# Minibinder variants against a bacterial nicotinate-nucleotide adenylyltransferase

A loop phenylalanine, contacted by both helices of a 73-residue minibinder, marks this site on a probable bacterial nicotinate-nucleotide adenylyltransferase.

Target: MRRIGIMGGTFDPIHYGHLVAAEGARYEFGLNRVIFIPAGRPPHKPDCNITDPSHRYKMTCLAVATNPFFQVSALEVERPGPSYTIDTVQEISRLYPDAEVFFITGSDAVMEILTWKNFERLLSICFFIAAARPGYKLNELWKRLVLLPENLKERIFCMEVPALAISSTDIRQRVSEGRPIKYLLPEPVEDYIQKNGLYRQ

Starting design: EKRSPYGNLTFDDWARISAELEREHAAEWNEIKRQLYSGEISVREYSAKAEPFLERLGDLQMERYAELMRAKA

A model of the two together, with the target as the first chain:
């Protein structure tokens, strides 16, 4: 049975934190591939200040092309109207009906998952991989998850990833301040940001 | 839970299968990558080339995984 990872995110920009988590999940869970899916239009934030989807999609492609097991999907960025994660997972499941789907995210993002629309439905159709840095206290995560039905708690896995303190917000701020971003993300993405004047201001 | 990454195969077995397939198909992938980074193809053209490659690689991974499972039974 195939195992397909989904790495969702705004990717504004994508960085080594995302890539390391995706590669760790690919290895630890025997995934055939990881599909990076840049976020489309959020359903409840029509005025959110995010970079144009075409830029985020292109940066994501440039970042992952060094790995022949990483794929990028335009599924959300090309979807008309607002995009919900459950719809994205359902569409991937229709494209790969013989696959188990693993949604890869950070352990802190899993803490927020309980606030997502239809989070219990999402867990009924896919597995979650919570990427945690070494020494992360998982007790707080489990305290939040204890309220879930037992069969849903069994669909959440944790894995340890290298402790990288890299964020897209910090990268955007560094660029606005004229500070270097080299080694926080792949060079082709760095060059793309510079060439297109992204994140200035 | 239907399946665990720790079933009958180790991490080393799955990593070995994937590394073998990567090496065997490196020339095709390196050419797609070269075209993208040189600007010879657009990001959309890259995605259209990469998707069928990853589909074939996935099929081959499962084929070798099944062969190894049968050999260990």
């Amino acid at each position: 049975m195939r195992r397909i990872g989904i790495m969702g995110g705004t990717f504004d920009p994508i960085h080594y934190g995302h890539l390391v988590a995706a590669e760790g999940a690919r290895y630890e869970f025997g995934l055939n591939r990881v599909i990076f899916i840049p976020a489309g239009r959020p359903p409840h934030k029509p005025d959110c200040n995010i970079t144009d989807p075409s830029h985020r999609y292109k940066m994501t492609c440039l970042a992952v092309a060094t790995n022949p097991f990483f794929q990028v999907s335009a599924l959300e960025v090309e979807r008309p109207g607002p995009s919900y994660t459950i719809d994205t997972v359902q569409e991937i499941s229709r494209l790969y009906p013989d696959a188990e789907v693993f949604f890869i995210t950070g352990s802190d993002a899993v803490m927020e998952i309980l606030t997502w629309k239809n989070f219990e439905r999402l867990l009924s159709i896919c597995f979650f991989i919570a990427a945690a840095r070494p020494g992360y206290k998982l007790n707080e995560l489990w305290k939040r998850l204890v309220l879930l039905p037992e069969n849903l708690k069994e669909r959440i896995f944790c894995m340890e990833v290298p402790a990288l303190a890299i964020s897209s917000t910090d990268i955007r701020q560094r660029v606005s301040e004229g500070r270097p971003i080299k080694y926080l993300l792949p060079e082709p993405v760095e060059d793309y940001i510079q060439k297109n004047g992204l994140y200035r201001q | 839970e239907k399946r665990s990454p720790y079933g009958n195969l180790t991490f080393d077995d799955w990593a070995r299968i994937s590394a073998e397939l990567e090496r065997e198909h490196a020339a095709e992938w390196n050419e797609i990558k070269r075209q993208l980074y040189s600007g010879e193809i657009s990001v959309r053209e890259y995605s259209a080339k990469a998707e069928p490659f990853l589909e074939r690689l996935g099929d081959l991974q499962m084929e070798r995984y099944a062969e190894l499972m049968r050999a260990k039974a």

Besides this residue, Phe69, the target presents a helical patch from Tyr57 to Ala65, a basic pair formed by Arg2 and Arg33, and a helix end at Tyr27 and Glu28. All structures and binding effects here, however plausible, are computed rather than measured. Each candidate is built from and compared with the current lead, initially the starting design.

## Tyrosine in place of Phe53, histidine in place of Glu55

Binder Phe53 grazes target Pro68, while Glu55 forms salt bridges with target Arg2 and Arg33 and a hydrogen bond to Tyr96. Against the current lead, this candidate loses heavily on predicted affinity. No reliable pose emerges. Losing the negative charge may matter, but neither mutation is isolated.

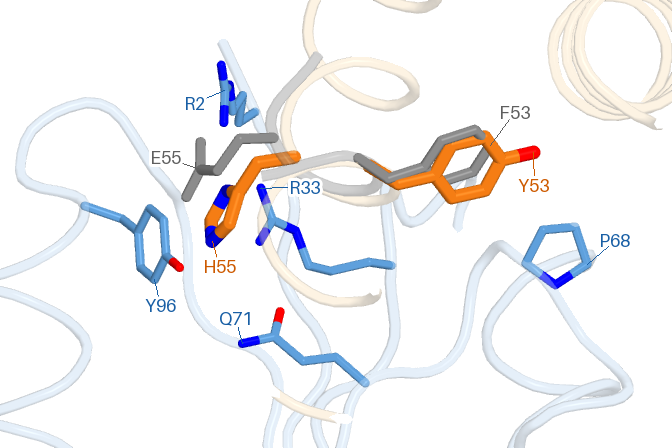
Histidine at 55 and tyrosine at 53 (orange) over the old side chains (gray) in the earlier pose, with target Arg2, Arg33, Pro68 and Tyr96 (blue). Here and below, any dashes link polar atoms that lie close in one sampled model; only those that persist from model to model count as bonds in the text.

## Histidine in place of Gln61

Binder Gln61 rests against target Asn32 and hydrogen-bonds to it. According to the model, histidine likely diminishes binding greatly. Its placement is uncertain, but a rigid ring may be unable to reproduce the flexible amide's hydrogen bond.

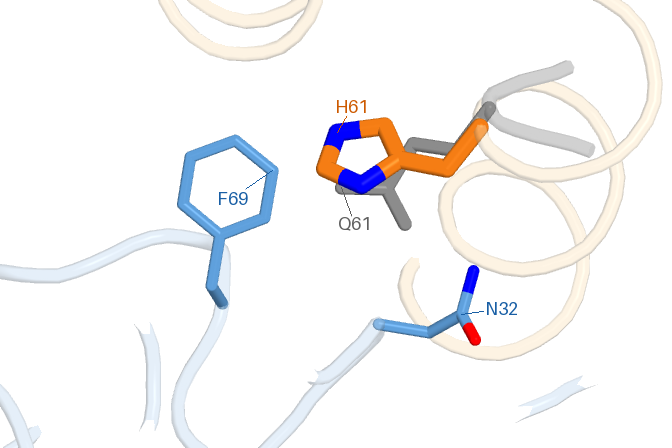
Histidine at 61, overlaid near target Asn32 and Phe69.

## Lysine in place of Arg44, valine in place of Glu55

Binder Arg44 pairs with target Glu78, and Glu55 with the target's basic pair. The predicted advantage goes to the current lead, by a wide margin. The candidate has no dependable pose. Lysine keeps its position's charge and valine does not, which casts suspicion on valine without proving it responsible.

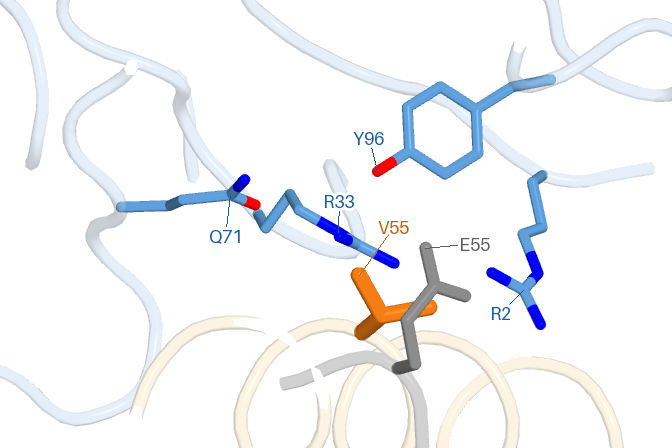
Valine at 55, overlaid near target Arg2, Arg33 and Tyr96.

## Leucine in place of Asp59

Binder Asp59 forms a salt bridge with target Arg2. The leucine candidate falls far behind the current lead on computed affinity. It cannot be placed reliably, which suggests that this design depends on the carboxylate to hold Arg2.

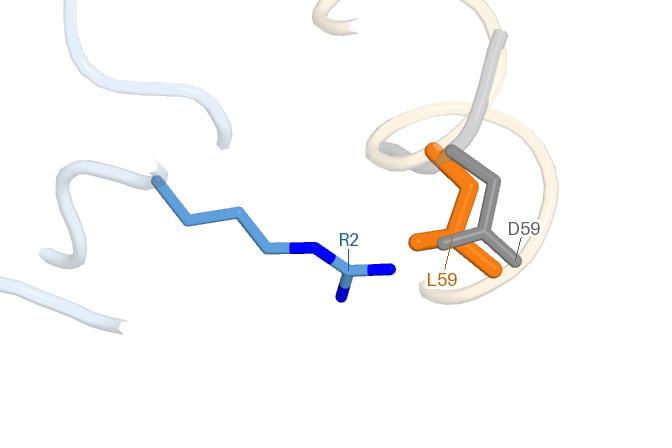
Leucine at 59, overlaid near target Arg2.

## Arginine in place of Tyr37, alanine in place of Val43

Binder Tyr37 contacts target Leu62, Ala65, Thr66 and Pro188 and hydrogen-bonds to the Leu62 backbone. Binder Val43 sits against target Tyr57, Lys58 and Cys61. Modelling indicates that the pair likely weakens binding severely. No clear pose results. Packing on the helical patch may suffer, although this candidate cannot separate the two effects.

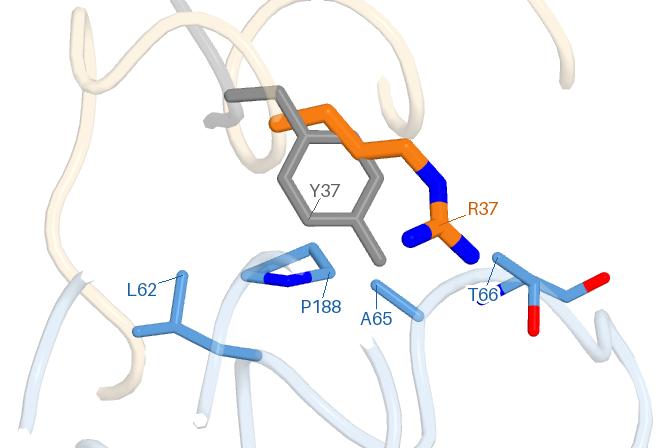
Arginine at 37, overlaid near target Leu62, Ala65, Thr66 and Pro188.

## Aspartate in place of Leu57

Binder Leu57 lies against target Phe69. Predicted binding strongly favors the current lead over the aspartate candidate. The complex is poorly defined, plausibly because a carboxylate is costly to bury against an aromatic ring.

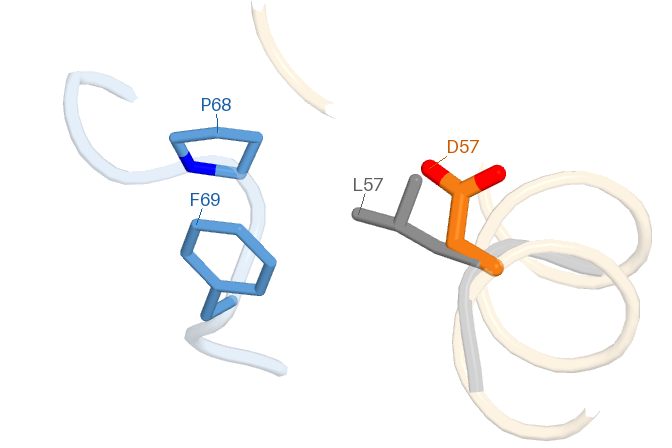
Aspartate at 57, overlaid near target Pro68 and Phe69.

## Aspartate in place of Arg3, alanine in place of Arg44

The binder's Arg3 only brushes target Met1 and Glu100, whereas its Arg44 bridges to target Glu78. This candidate loses badly on modelled affinity, so the starting design remains the current lead. No pose is trustworthy. Removing the bridge or bringing an acid near Glu100 could each contribute.

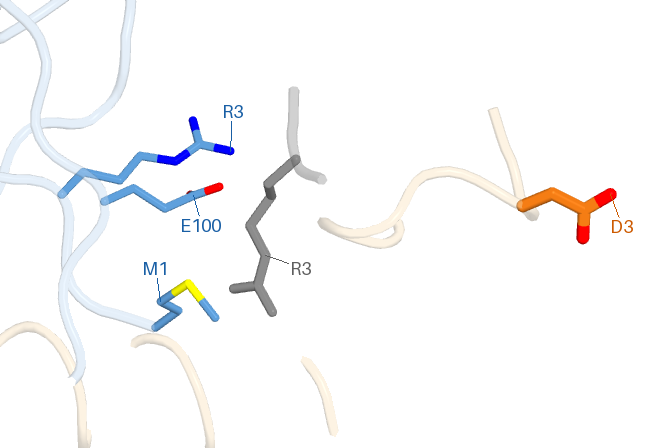
Aspartate at binder position 3, overlaid near target Met1, Arg3 and Glu100.

## Leucine in place of Phe11

Phe11, in the binder's first helix, leans on target Tyr27 and Glu28. By the model's account, leucine likely enhances binding greatly, and this candidate becomes the current lead. Leu11 keeps only the Glu28 contact, so the contacts do not explain the gain. A smaller side chain may fit this helix end more easily.

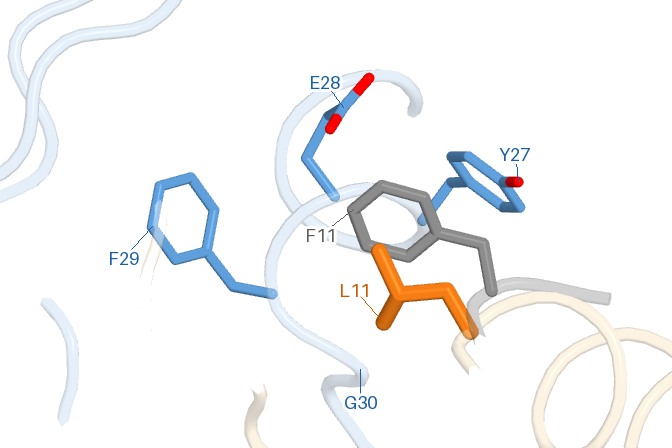
Leucine at 11, with target Tyr27, Glu28, Phe29 and Gly30.

## Phenylalanine in place of Leu36

Binder Leu36 meets target Leu62. The current lead holds a large predicted advantage over this candidate, for which no convincing pose is found. Both side chains are hydrophobic, so the ring's size or shape is the probable difficulty.

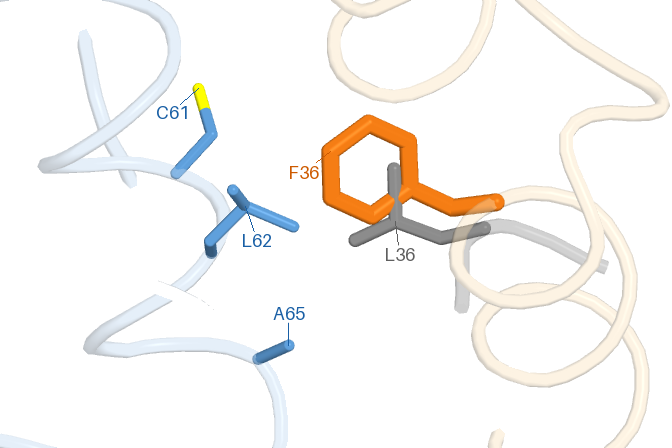
Phenylalanine at 36, with target Cys61, Leu62 and Ala65.

## Tyrosine in place of Ser4, isoleucine in place of Tyr37

Binder Ser4 now scarcely reaches target Arg3, while Tyr37 retains its packing and hydrogen bond at target Leu62. The candidate trails far behind the current lead on predicted affinity. The pose shifts: Tyr4 meets target Arg79, and Ile37 has no stable partner. Binder Arg44 loses target Glu78, and binder Leu54 loses target Phe70. Either mutation could drive this movement.

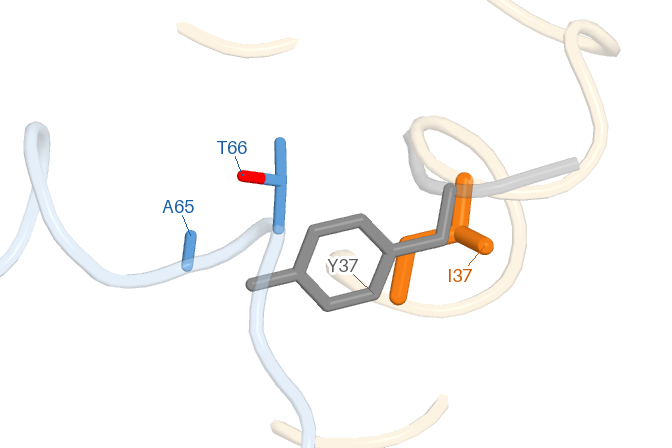
Isoleucine at 37 near target Ala65 and Thr66, with the old binder laid onto the new pose.

## Methionine in place of Glu22

Binder Glu22 lies across target Pro68 and Phe69. The model suggests that methionine reduces binding sharply. No reliable pose emerges, and the original contacts do not explain why a nonpolar chain of similar length fares so poorly.

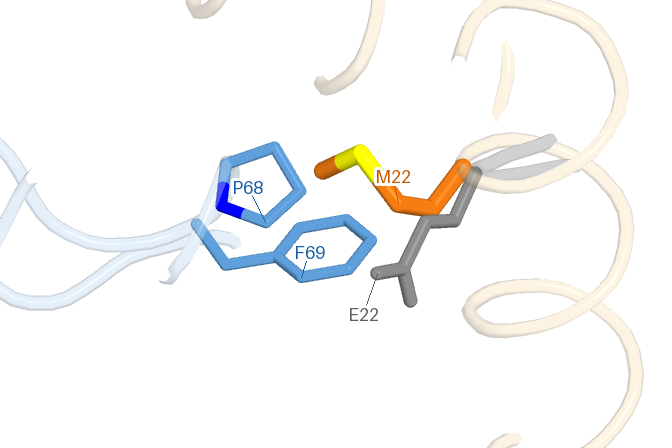
Methionine at 22, overlaid near target Pro68 and Phe69.

## Arginine in place of Tyr37

Binder Tyr37, which covers target Leu62, Ala65, Thr66 and Pro188, is here mutated alone. The computed advantage lies overwhelmingly with the current lead. The candidate cannot be positioned with confidence. Together with the isoleucine result, this suggests that the patch prefers an aromatic ring bearing a hydrogen-bond donor.

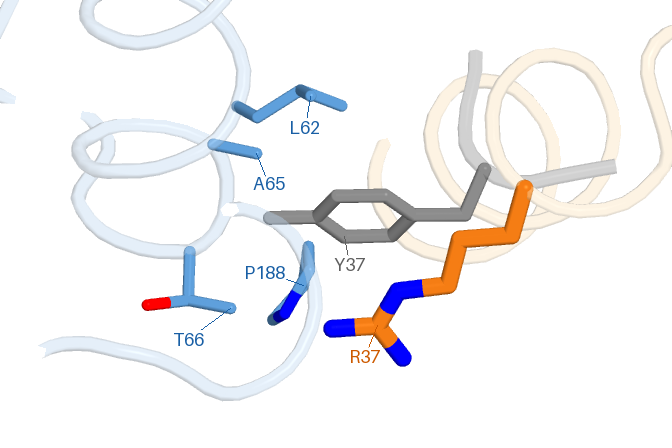
Arginine at 37, with target Leu62, Ala65, Thr66 and Pro188.

## Valine in place of Pro5, arginine in place of Phe53

Binder Pro5 rests on target Arg3, and binder Phe53 lightly touches target Pro68. Against the current lead, the candidate loses greatly on expected affinity. Its pose is unresolved. A looser loop or an added positive charge might be responsible.

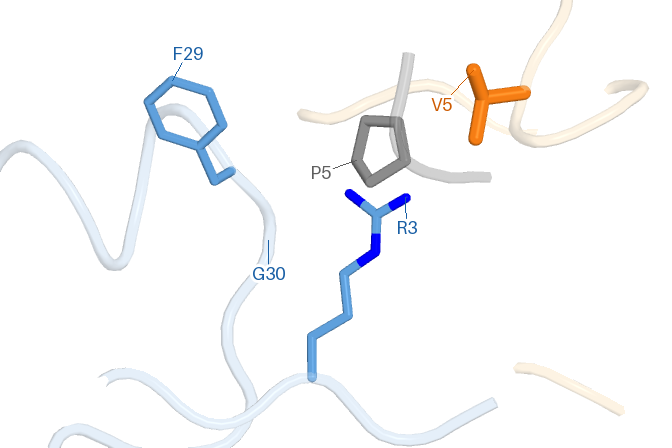
Valine at 5, overlaid near target Arg3, Phe29 and Gly30.

## Tryptophan in place of Glu22, tyrosine in place of Glu55

Binder Glu22 contacts target Pro68 and Phe69, while Glu55 now only skims target Arg2, Arg33 and Tyr96. In the model, these mutations likely diminish binding severely. No dependable pose results. Exchanging two acids for bulky rings may crowd the interface or weaken attraction to the basic pair.

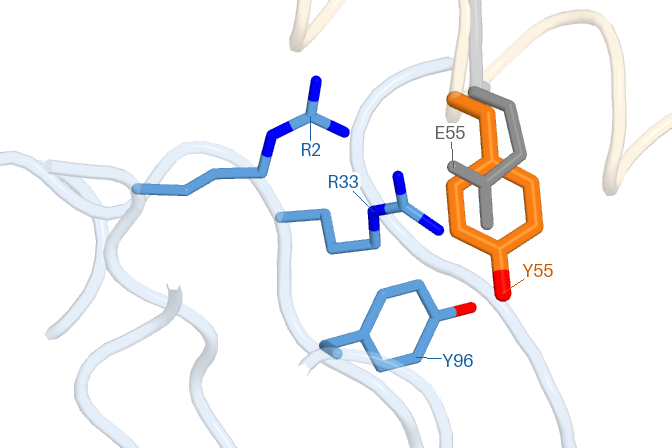
Tyrosine at 55, overlaid near target Arg2, Arg33 and Tyr96.

## Glutamate in place of Ser18

Binder Ser18 sits against target Phe69. The predicted advantage stays with the current lead. Glu18 keeps that contact and adds a salt bridge with target Arg26, but packing changes elsewhere. Binder Gln61, for example, gains target Phe69, while binder Glu22 loses it and binder Ala15 loses target Tyr27. The rearrangement may cost more than the bridge returns.

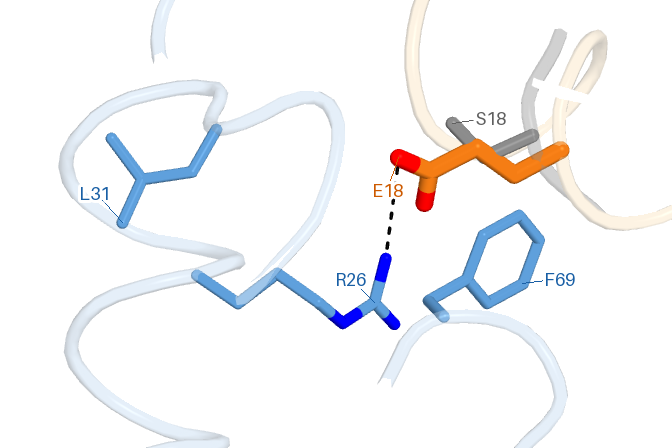
Glutamate at 18, with target Arg26, Leu31 and Phe69.

## Aspartate in place of both Glu55 and Gly58

Binder Glu55 makes only marginal contact with the target's basic pair and Tyr96, as does Gly58 with target Arg2 and Asn32. This candidate wins on predicted affinity, and both mutations join Leu11 in the current lead. Asp55 forms a salt bridge with target Arg33, while Asp58 bridges both arginines and rests against Asn32. Closer charge pairing probably helps, although neither mutation is tested alone.

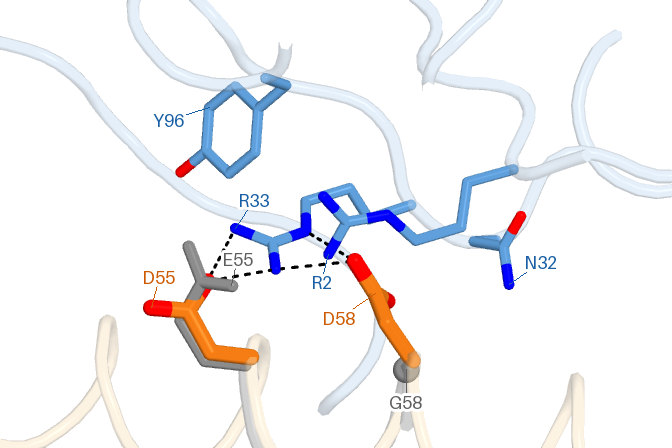
Aspartates at 55 and 58, with target Arg2, Asn32, Arg33 and Tyr96.

## Phenylalanine in place of Lys2, asparagine in place of Leu11

Binder Lys2 forms a salt bridge with target Glu28, which binder Leu11 also contacts. The model indicates that the pair likely has little effect on binding, and neither mutation is kept. Phe2 merely grazes target Cys158, whereas Asn11 contacts target Tyr27 and Glu28 and hydrogen-bonds to the Glu28 backbone. That bond may offset the lost bridge.

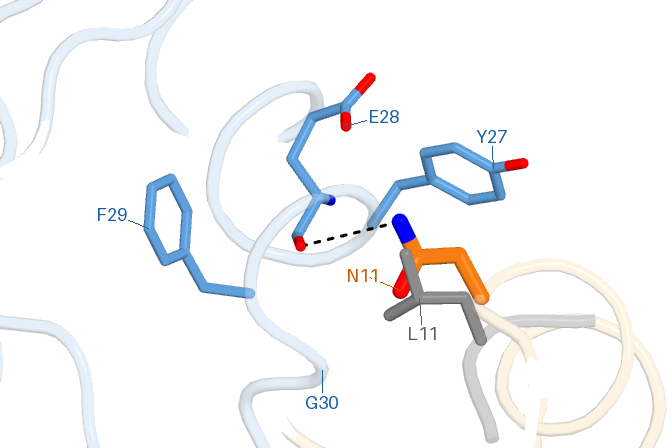
Asparagine at 11, with target Tyr27, Glu28, Phe29 and Gly30.

## Alanine in place of Val43, leucine in place of Asp59

Binder Val43 contacts target Tyr57, Lys58 and Cys61, while Asp59 now hardly reaches target Arg2. The predicted advantage goes to the candidate, which becomes the current lead. Ala43 keeps the same partners, and Leu59 has no persistent target contact. Binder Lys33, Leu36 and Arg44 gain target Ala65, Cys61 and Tyr57, respectively, while binder Tyr37 loses target Thr66.

Alanine may let the helices settle closer, but its contribution is not isolated. Leucine at 59, strongly disfavored earlier, is perhaps tolerated because binder Asp58 now holds target Arg2.

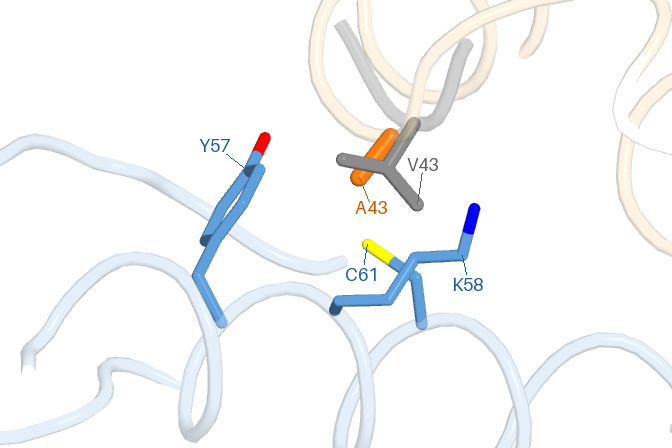
Alanine at 43, with target Tyr57, Lys58 and Cys61.

## What the predictions favor

The best design overall carries Leu11, Ala43, Asp55, Asp58 and Leu59, and is predicted to bind far better than the starting design.

Final design: EKRSPYGNLTLDDWARISAELEREHAAEWNEIKRQLYSGEISAREYSAKAEPFLDRLDLLQMERYAELMRAKA

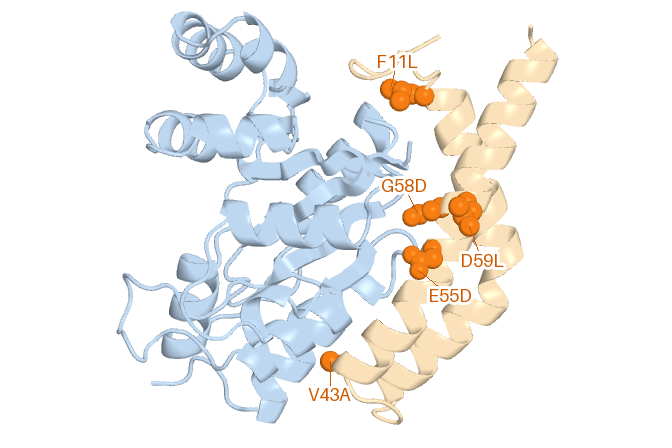
The final complex, with the target pale blue, the binder pale orange and side chains that differ from the start as orange spheres.

On the target's helical patch, the predictions favor binder Trp29 and Tyr37, which combine aromatic packing with hydrogen bonds to the backbone. Leucine at 36, a small residue at 43 and an arginine at 44 facing target Glu78 support them. Around target Phe69, the preferred binder residues are Ser18, Glu22, Leu57 and Gln61, whose amide also hydrogen-bonds to target Asn32.

Target Arg2 and Arg33 are best served by aspartates at binder positions 55 and 58, and an acid at 59 appears dispensable once these are present. At binder position 11, leucine is favored over phenylalanine, and asparagine may also serve. The predictions argue against extra bulk at 18 or 36, a charge at 37 or 57, and leaving the target's basic pair short of acidic partners.